Nanobody design against a response regulator receiver protein from Oleidesulfovibrio

Target sequence: MATILIADDDPVTRTTLSIMLEDEDHEVYEAADSAETLDLLETTEPHVVFMDMVLPDCEAGEGITRVRRAAPAVTIIAMTGQPDTARFSAMARDAGCKECLIKPFEKNRVLALTRKVLAARGHKV

Starting nanobody, numbered sequentially along the chain: QVQLVESGGGLVQAGGSLTLSCVASGRPISKFTMGWFRQAPGKEREFVAAIRMIGGTTNYADSVKGRFTISRDDAKNTVYLQMNSLKPEETAVYYCAASPRPYYSESEEEYRYWGQGTQVTVSS

The predicted pose of the binder on its target:
Amino acid sequence: MATILIADDDPVTRTTLSIMLEDEDHEVYEAADSAETLDLLETTEPHVVFMDMVLPDCEAGEGITRVRRAAPAVTIIAMTGQPDTARFSAMARDAGCKECLIKPFEKNRVLALTRKVLAARGHKV
Amino acid sequence: QVQLVESGGGLVQAGGSLTLSCVASGRPISKFTMGWFRQAPGKEREFVAAIRMIGGTTNYADSVKGRFTISRDDAKNTVYLQMNSLKPEETAVYYCAASPRPYYSESEEEYRYWGQGTQVTVSS
Repeated sequence: MATILIADDDPVTRTTLSIMLEDEDHEVYEAADSAETLDLLETTEPHVVFMDMVLPDCEAGEGITRVRRAAPAVTIIAMTGQPDTARFSAMARDAGCKECLIKPFEKNRVLALTRKVLAARGHKV
Repeated sequence: QVQLVESGGGLVQAGGSLTLSCVASGRPISKFTMGWFRQAPGKEREFVAAIRMIGGTTNYADSVKGRFTISRDDAKNTVYLQMNSLKPEETAVYYCAASPRPYYSESEEEYRYWGQGTQVTVSS
């Protein structure tokens, strides 16, 4: 069990991920933009943040930078959609994010990646 | 899994008061923005009130502002809706809802968990 934050302005995306992760007994919080994300970082102390490359209140990739500055110990999994997947994946890596998910998500991929990053943090998976 | 159970509905005369309760189980309500919605027969479900996860700020639909009060008791894992000066048009099923976002929304799509509803009937 871990605390996970999902930052994406699309409620369908947030609902989909939340169901997948809560089925694995994770505690899940949601944010619609980077400002909400930063508020939740202080309040919930998440282990992992799934963060969309495109948020309505900042430039692409800037959300990752803000989270890394505010909570350097948090693991970020970037999320990107089509058509610019390669460009956004590269931007995520340049911002210091090692992991990226491509929309639309497959449950097995999401859960496998979550277990991978939690194991790397020393969590029992 | 979070379960929400409303209670306190019933029949009340116009101008009267009623307090609704919503008890949560599974997770603490301090981890949610809590809301109340209502649905009159044949109408769409509409926002009534919310209390935010962070800061505890409350928000109300214009039609109930000044008459309804939402509050929470984290120790009892319960959210309340105090309804005063009730009007016949407020007859509806009232639903408790929980959102994992820190800020309120009037859109029901933002609420993940819902109670079964409790009937409130305001007689003229």

Every structure and binding effect described here is a computer prediction, not a measurement.

1. What does I54V do in the binder's CDR2, where isoleucine rests against the target's D39 and T43? The candidate ranks worse than the starting design, which remains the template. Valine only grazes T43, probably because it is too short to cover this helix surface.

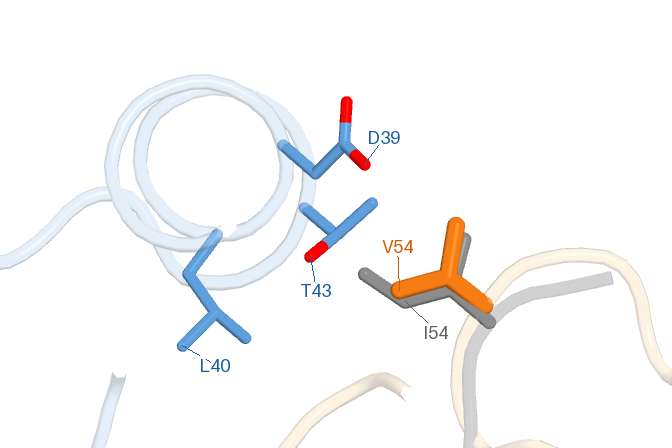
I54V near the target's D39, L40 and T43, with the old side chain gray, the new one orange and target residues blue. In every panel, a dashed line is a polar contact in that particular model; the text counts only contacts that most of the models share.

2. In CDR1, the binder's R27 forms a salt bridge with the target's E22 and lies against E27, so how does R27P fare? It is predicted to destabilize the complex. Proline makes no lasting contact, and the binder's P100 loses its backbone hydrogen bond to the target's E30. Removing a positive charge from beside this acidic patch may loosen the wider fit.

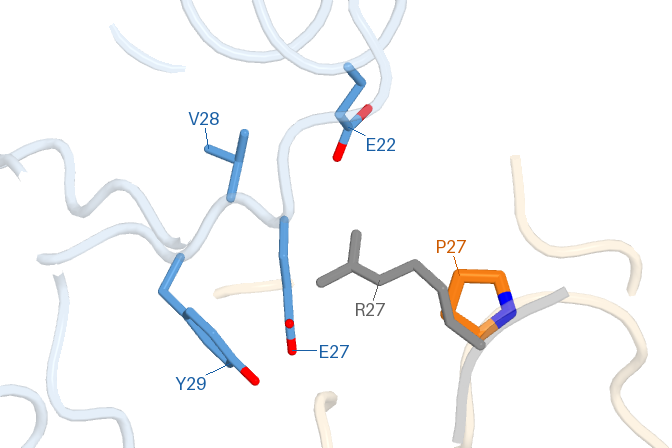
R27P near the target's E22, E27 and Y29.

3. What follows from R112L in CDR3, where arginine pairs with the target's E30 and both touches and hydrogen-bonds to T15? The result is a large predicted loss, with no reliable binding arrangement. Leucine can supply neither the charge nor the hydrogen bond, which likely help anchor the loop.

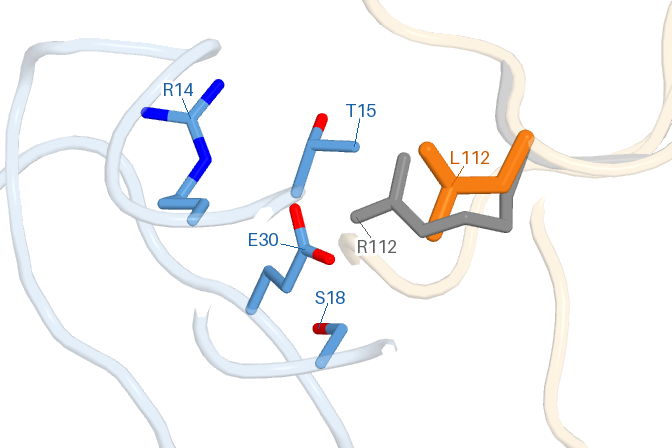
R112L laid onto the earlier pose, near the target's R14, T15 and E30.

4. How does R27I compare, putting a branched hydrocarbon in place of the arginine that meets the target's E22 and E27? It ranks far worse, and the binder cannot be placed with confidence. As with proline, a nonpolar residue seems a poor partner for these glutamates.

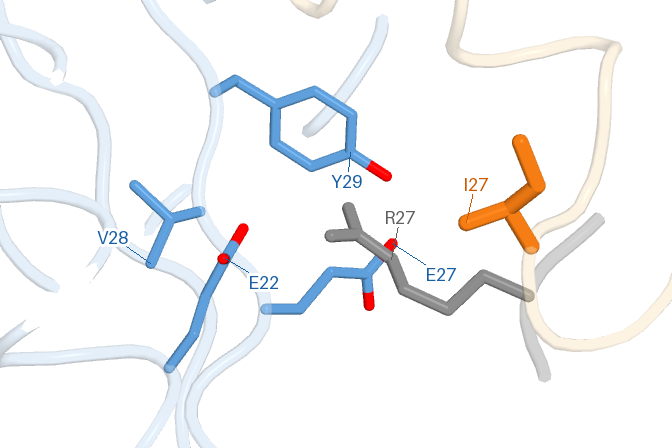
R27I near the target's E22, E27 and Y29.

5. What if CDR3 takes both P102A and E106T, where the proline sits against the target's E36 and L40 and the glutamate has no steady partner? The ranking is essentially unchanged, and the starting design stays the template. Alanine keeps only L40, and threonine also finds no partner. The binder's I54 slips off the target's D39, and its R112 no longer presses against T15. The pair cannot show whether each mutation is neutral or their effects cancel.

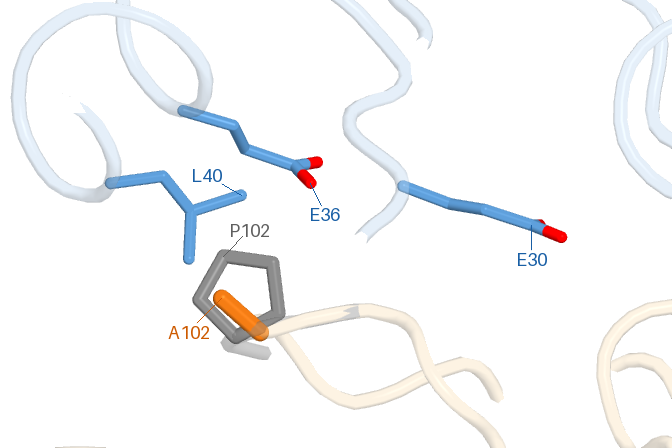
P102A near the target's E30, E36 and L40.

6. The binder's R101 in CDR3 lies on the target's E30 and salt-bridges E36, close to the like-charged R14, so what does R101K do? It is predicted to destabilize the complex greatly, leaving no dependable pose. Lysine keeps the charge, which suggests that arginine's reach and its broad, flat hydrogen-bonding group matter too.

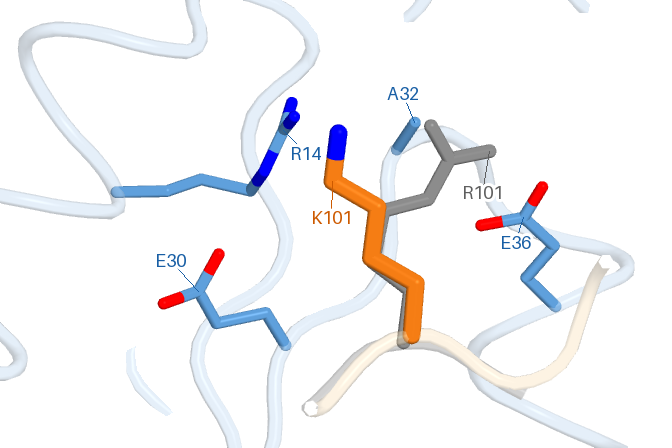
R101K near the target's R14, E30 and E36.

7. What comes of Y103N in CDR3, where tyrosine leans on the target's E36 and hydrogen-bonds to D39? It brings a predicted gain and becomes the template. Asparagine merely brushes E36, so the contacts do not explain the result. A smaller side chain may let the loop settle more easily.

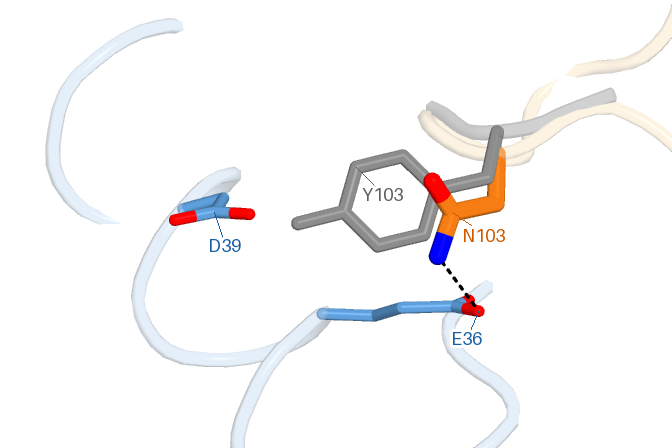
Y103N near the target's E36 and D39.

8. How do R27L and N103Q fare together, replacing the binder's arginine at the target's E22 and E27 and its asparagine at the edge of E36? The candidate ranks far worse than the new template. Glutamine settles against E36, but leucine has no steady contact. Among other shifts, the binder's P100 loses its backbone bond to the target's E30, and its M53 leaves L40. The result fits the earlier replacements of R27, although N103Q may share the blame.

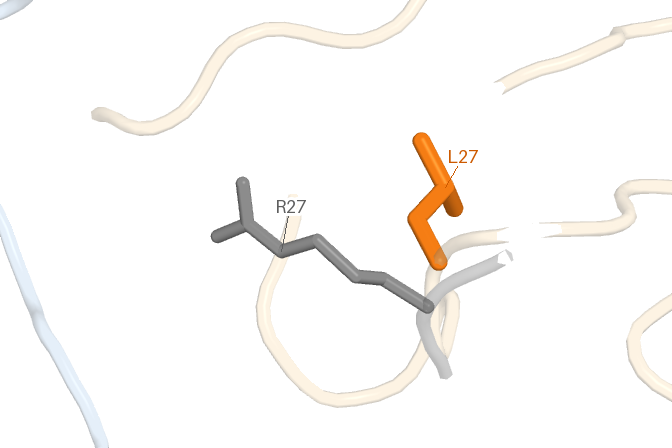
R27L with the old binder laid onto the new pose, and no target residue close enough to draw.

9. What happens with I54Y and P102R, which enlarge the binder residues touching the target's D39 and T43, and E36 and L40, respectively? A large loss is predicted. Tyrosine reaches T43 and T44, and arginine touches L40 and salt-bridges D39. However, the binder's M53 leaves the target's L40 and its P100 leaves Y29. The added bulk may displace neighboring contacts, though neither mutation can be singled out.

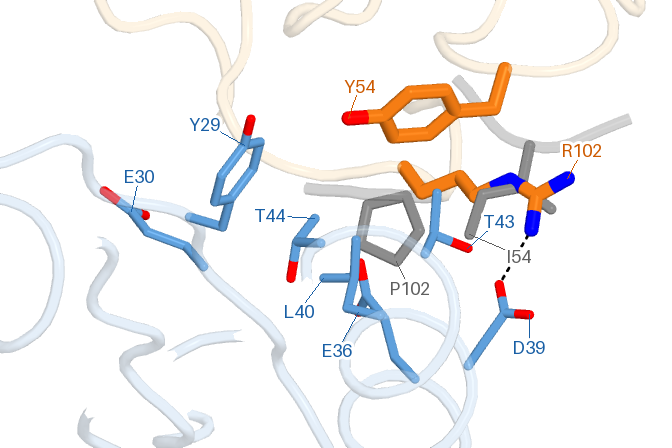
I54Y and P102R near the target's E36, D39, L40, T43 and T44.

10. The binder's P100 rests on the target's Y29 and E30 with a backbone bond to E30, and its R101 touches E30 and pairs with E36, so what do P100R and R101N do together? They rank far worse and give no trustworthy pose. Losing R101 could be enough, given the lysine result, so P100R cannot be judged separately.

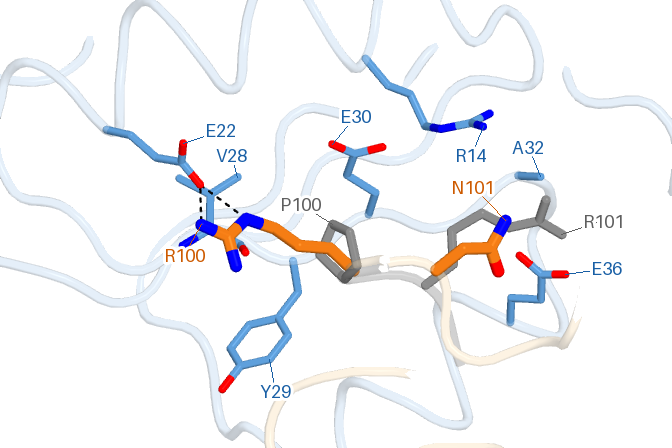
P100R and R101N near the target's Y29, E30 and E36.

11. What is the effect of K31I in CDR1, where lysine lies along the target's Y29 and hydrogen-bonds to the backbone of T43? It is predicted to destabilize the complex severely. Isoleucine keeps the Y29 contact but has no side-chain donor for T43, and the binder's M53 and P100 come away from the target's L40 and Y29. Lysine's polar tip probably helps hold the binder in position.

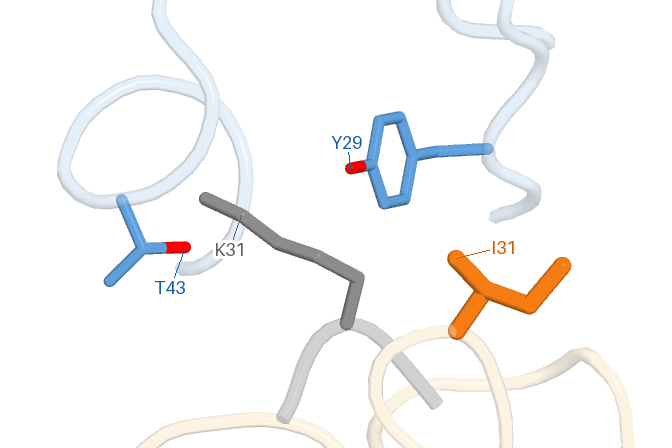
K31I near the target's Y29 and T43.

12. How does R101Y fare, placing an aromatic ring where the binder's arginine meets the target's E30 and E36? The predicted loss is large, and no convincing arrangement emerges. Since neither lysine's charge nor tyrosine's flat surface suffices, the site appears to need arginine's combination of both.

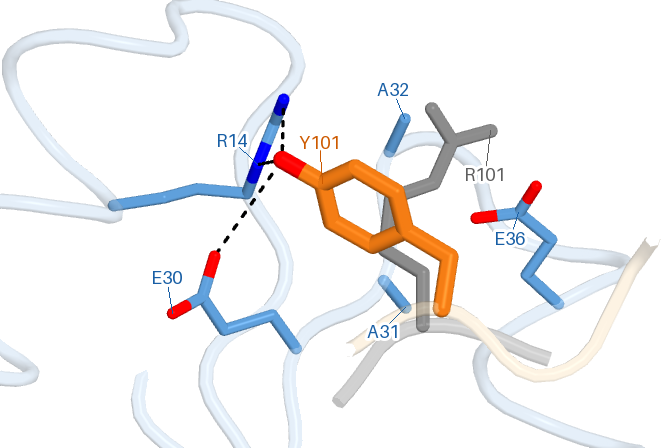
R101Y near the target's R14, E30 and E36.

13. At the end of CDR3, the binder's Y113 hydrogen-bonds to the target's E22, so what follows from Y113T? The candidate ranks far worse. Threonine makes no lasting contact, and the binder's R27, M53 and P100 all lose some packing. It retains a hydroxyl, but presumably on too short a side chain to reach E22.

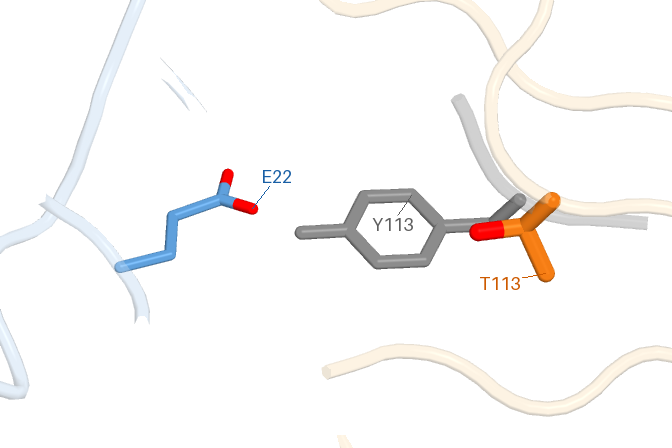
Y113T near the target's E22.

14. What about I54L, which swaps the isoleucine on the target's D39 and T43 for its isomer? This is a predicted loss. Leucine touches the same residues, but the binder's M53 leaves the target's L40 and its K31 shifts from Y29 to E27. Branching, as well as size, seems to govern how this part of the binder sits.

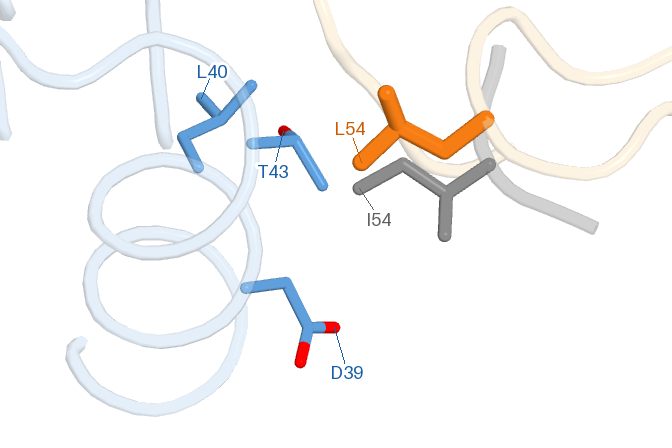
I54L near the target's D39, L40 and T43.

15. And how does the polar I54N behave against the target's D39 and T43, which isoleucine covers? It ranks far worse. Asparagine scarcely reaches T43, and the backbone bond between the binder's P100 and the target's E30 disappears. Although the target residues are polar, they apparently offer a packing surface best matched by isoleucine.

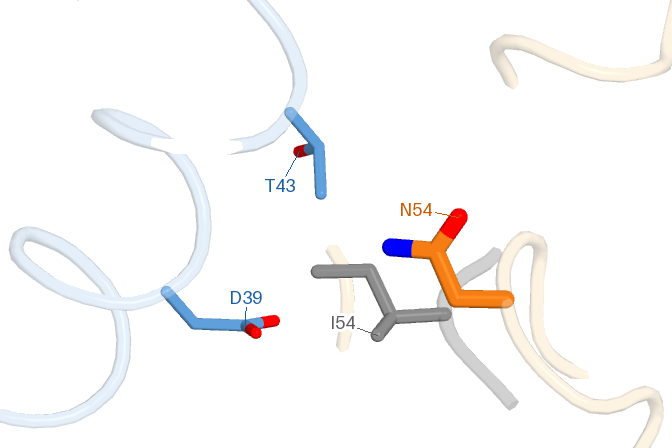
I54N near the target's D39 and T43.

16. What does P102A do alone, replacing the proline on the target's E36 and L40 in a template that carries N103? It is predicted to stabilize the complex and is carried forward. Alanine keeps both contacts, the binder's A102 and N103 each form a backbone-mediated hydrogen bond with E36, and its R101 now packs against that glutamate. Unlike proline, alanine has a backbone NH to donate, which likely helps. Candidate 5 had Y103 and T106, so the benefit may depend on context.

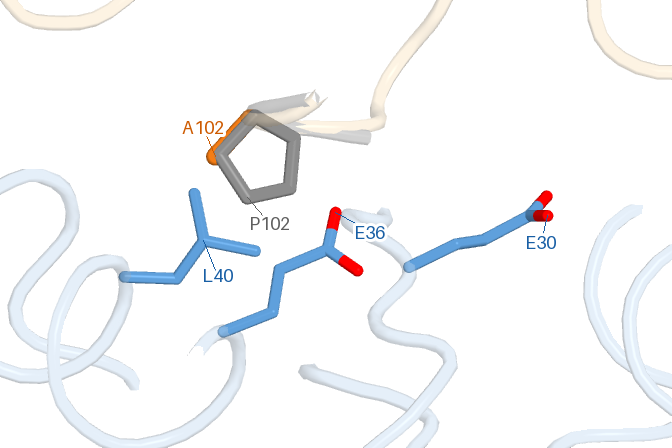
P102A near the target's E30, E36 and L40.

17. What results from P100N with E106T, where the binder's proline touches the target's Y29 and E30 and bonds to the E30 backbone, while its glutamate has no steady partner? The pair ranks better and becomes the template. Asparagine keeps proline's contacts, adds packing on the target's V28, and hydrogen-bonds to E22, E30 and the V28 backbone. Threonine stays unengaged. The new bonds are a plausible cause, but this candidate does not separate the mutations.

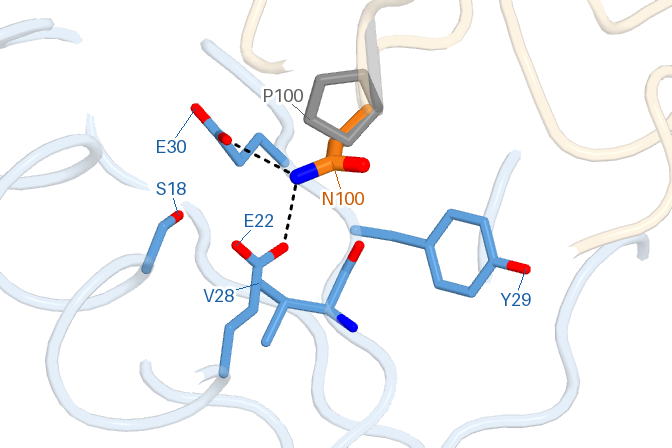
P100N near the target's E22, V28, Y29 and E30.

18. What does N100V do to the binder residue that hydrogen-bonds to the target's E22, V28 and E30 and packs along that strand? It is predicted to destabilize the complex, so asparagine stays. Valine retains the Y29 and E30 packing and the E30 backbone bond, but loses the other hydrogen bonds, and the binder's R112 lets go of the target's T15. With T106 unchanged, this supports a contribution from asparagine's amide.

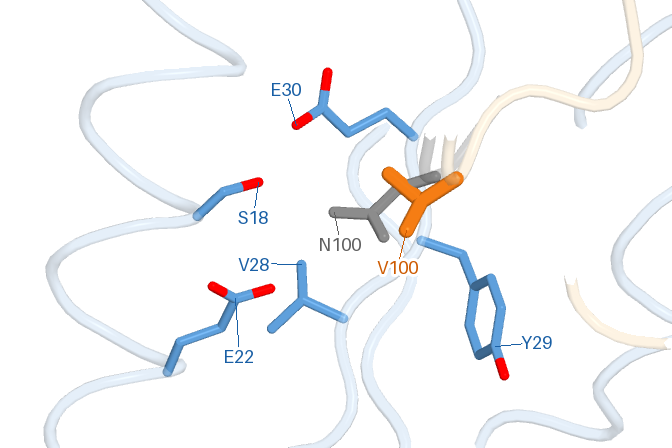
N100V near the target's E22, V28, Y29 and E30.

The best design overall is candidate 17, carrying P100N, P102A, Y103N and E106T. It ranks far better than the start, with a confidently predicted interface.

Final sequence: QVQLVESGGGLVQAGGSLTLSCVASGRPISKFTMGWFRQAPGKEREFVAAIRMIGGTTNYADSVKGRFTISRDDAKNTVYLQMNSLKPEETAVYYCAASNRANYSTSEEEYRYWGQGTQVTVSS

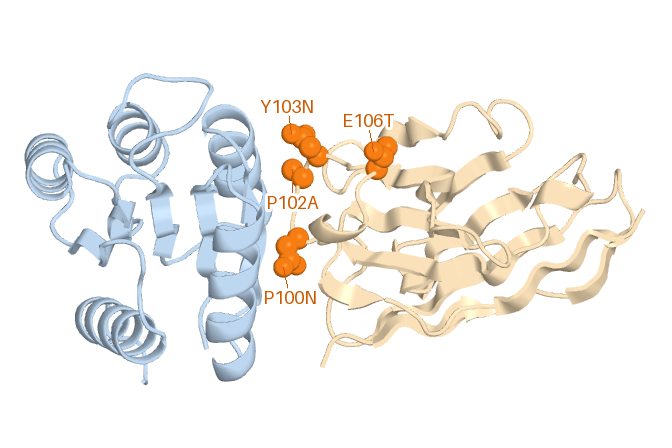
The final complex, with the target pale blue, the binder pale orange and side chains that differ from the start as orange spheres.

On this largely acidic face, the predictions favor a CDR3 rich in hydrogen-bond donors. The binder's position 100 does best with asparagine, linking the target's V28–E30 strand to E22. Arginines at 101 and 112 pair with the target's E36 and E30, and tyrosine at 113 reaches E22. Small residues at 102 and 103, here alanine and asparagine, let the loop hydrogen-bond with E36. The binder's E110 keeps an untested salt bridge to the target's R14, and T106 has no demonstrated benefit of its own.

Outside CDR3, the predictions favor lysine at 31 for the target's Y29 and T43, and isoleucine at 54 for D39 and T43, with the neighboring M53 seated on Y29 and L40. Arginine is also preferred at 27, although in the final model it only rests on the target's Y29. They disfavor nonpolar replacements for these basic residues, even a conservative swap at 54 or 101, shortening Y113, and adding bulk at 54 and 102 together.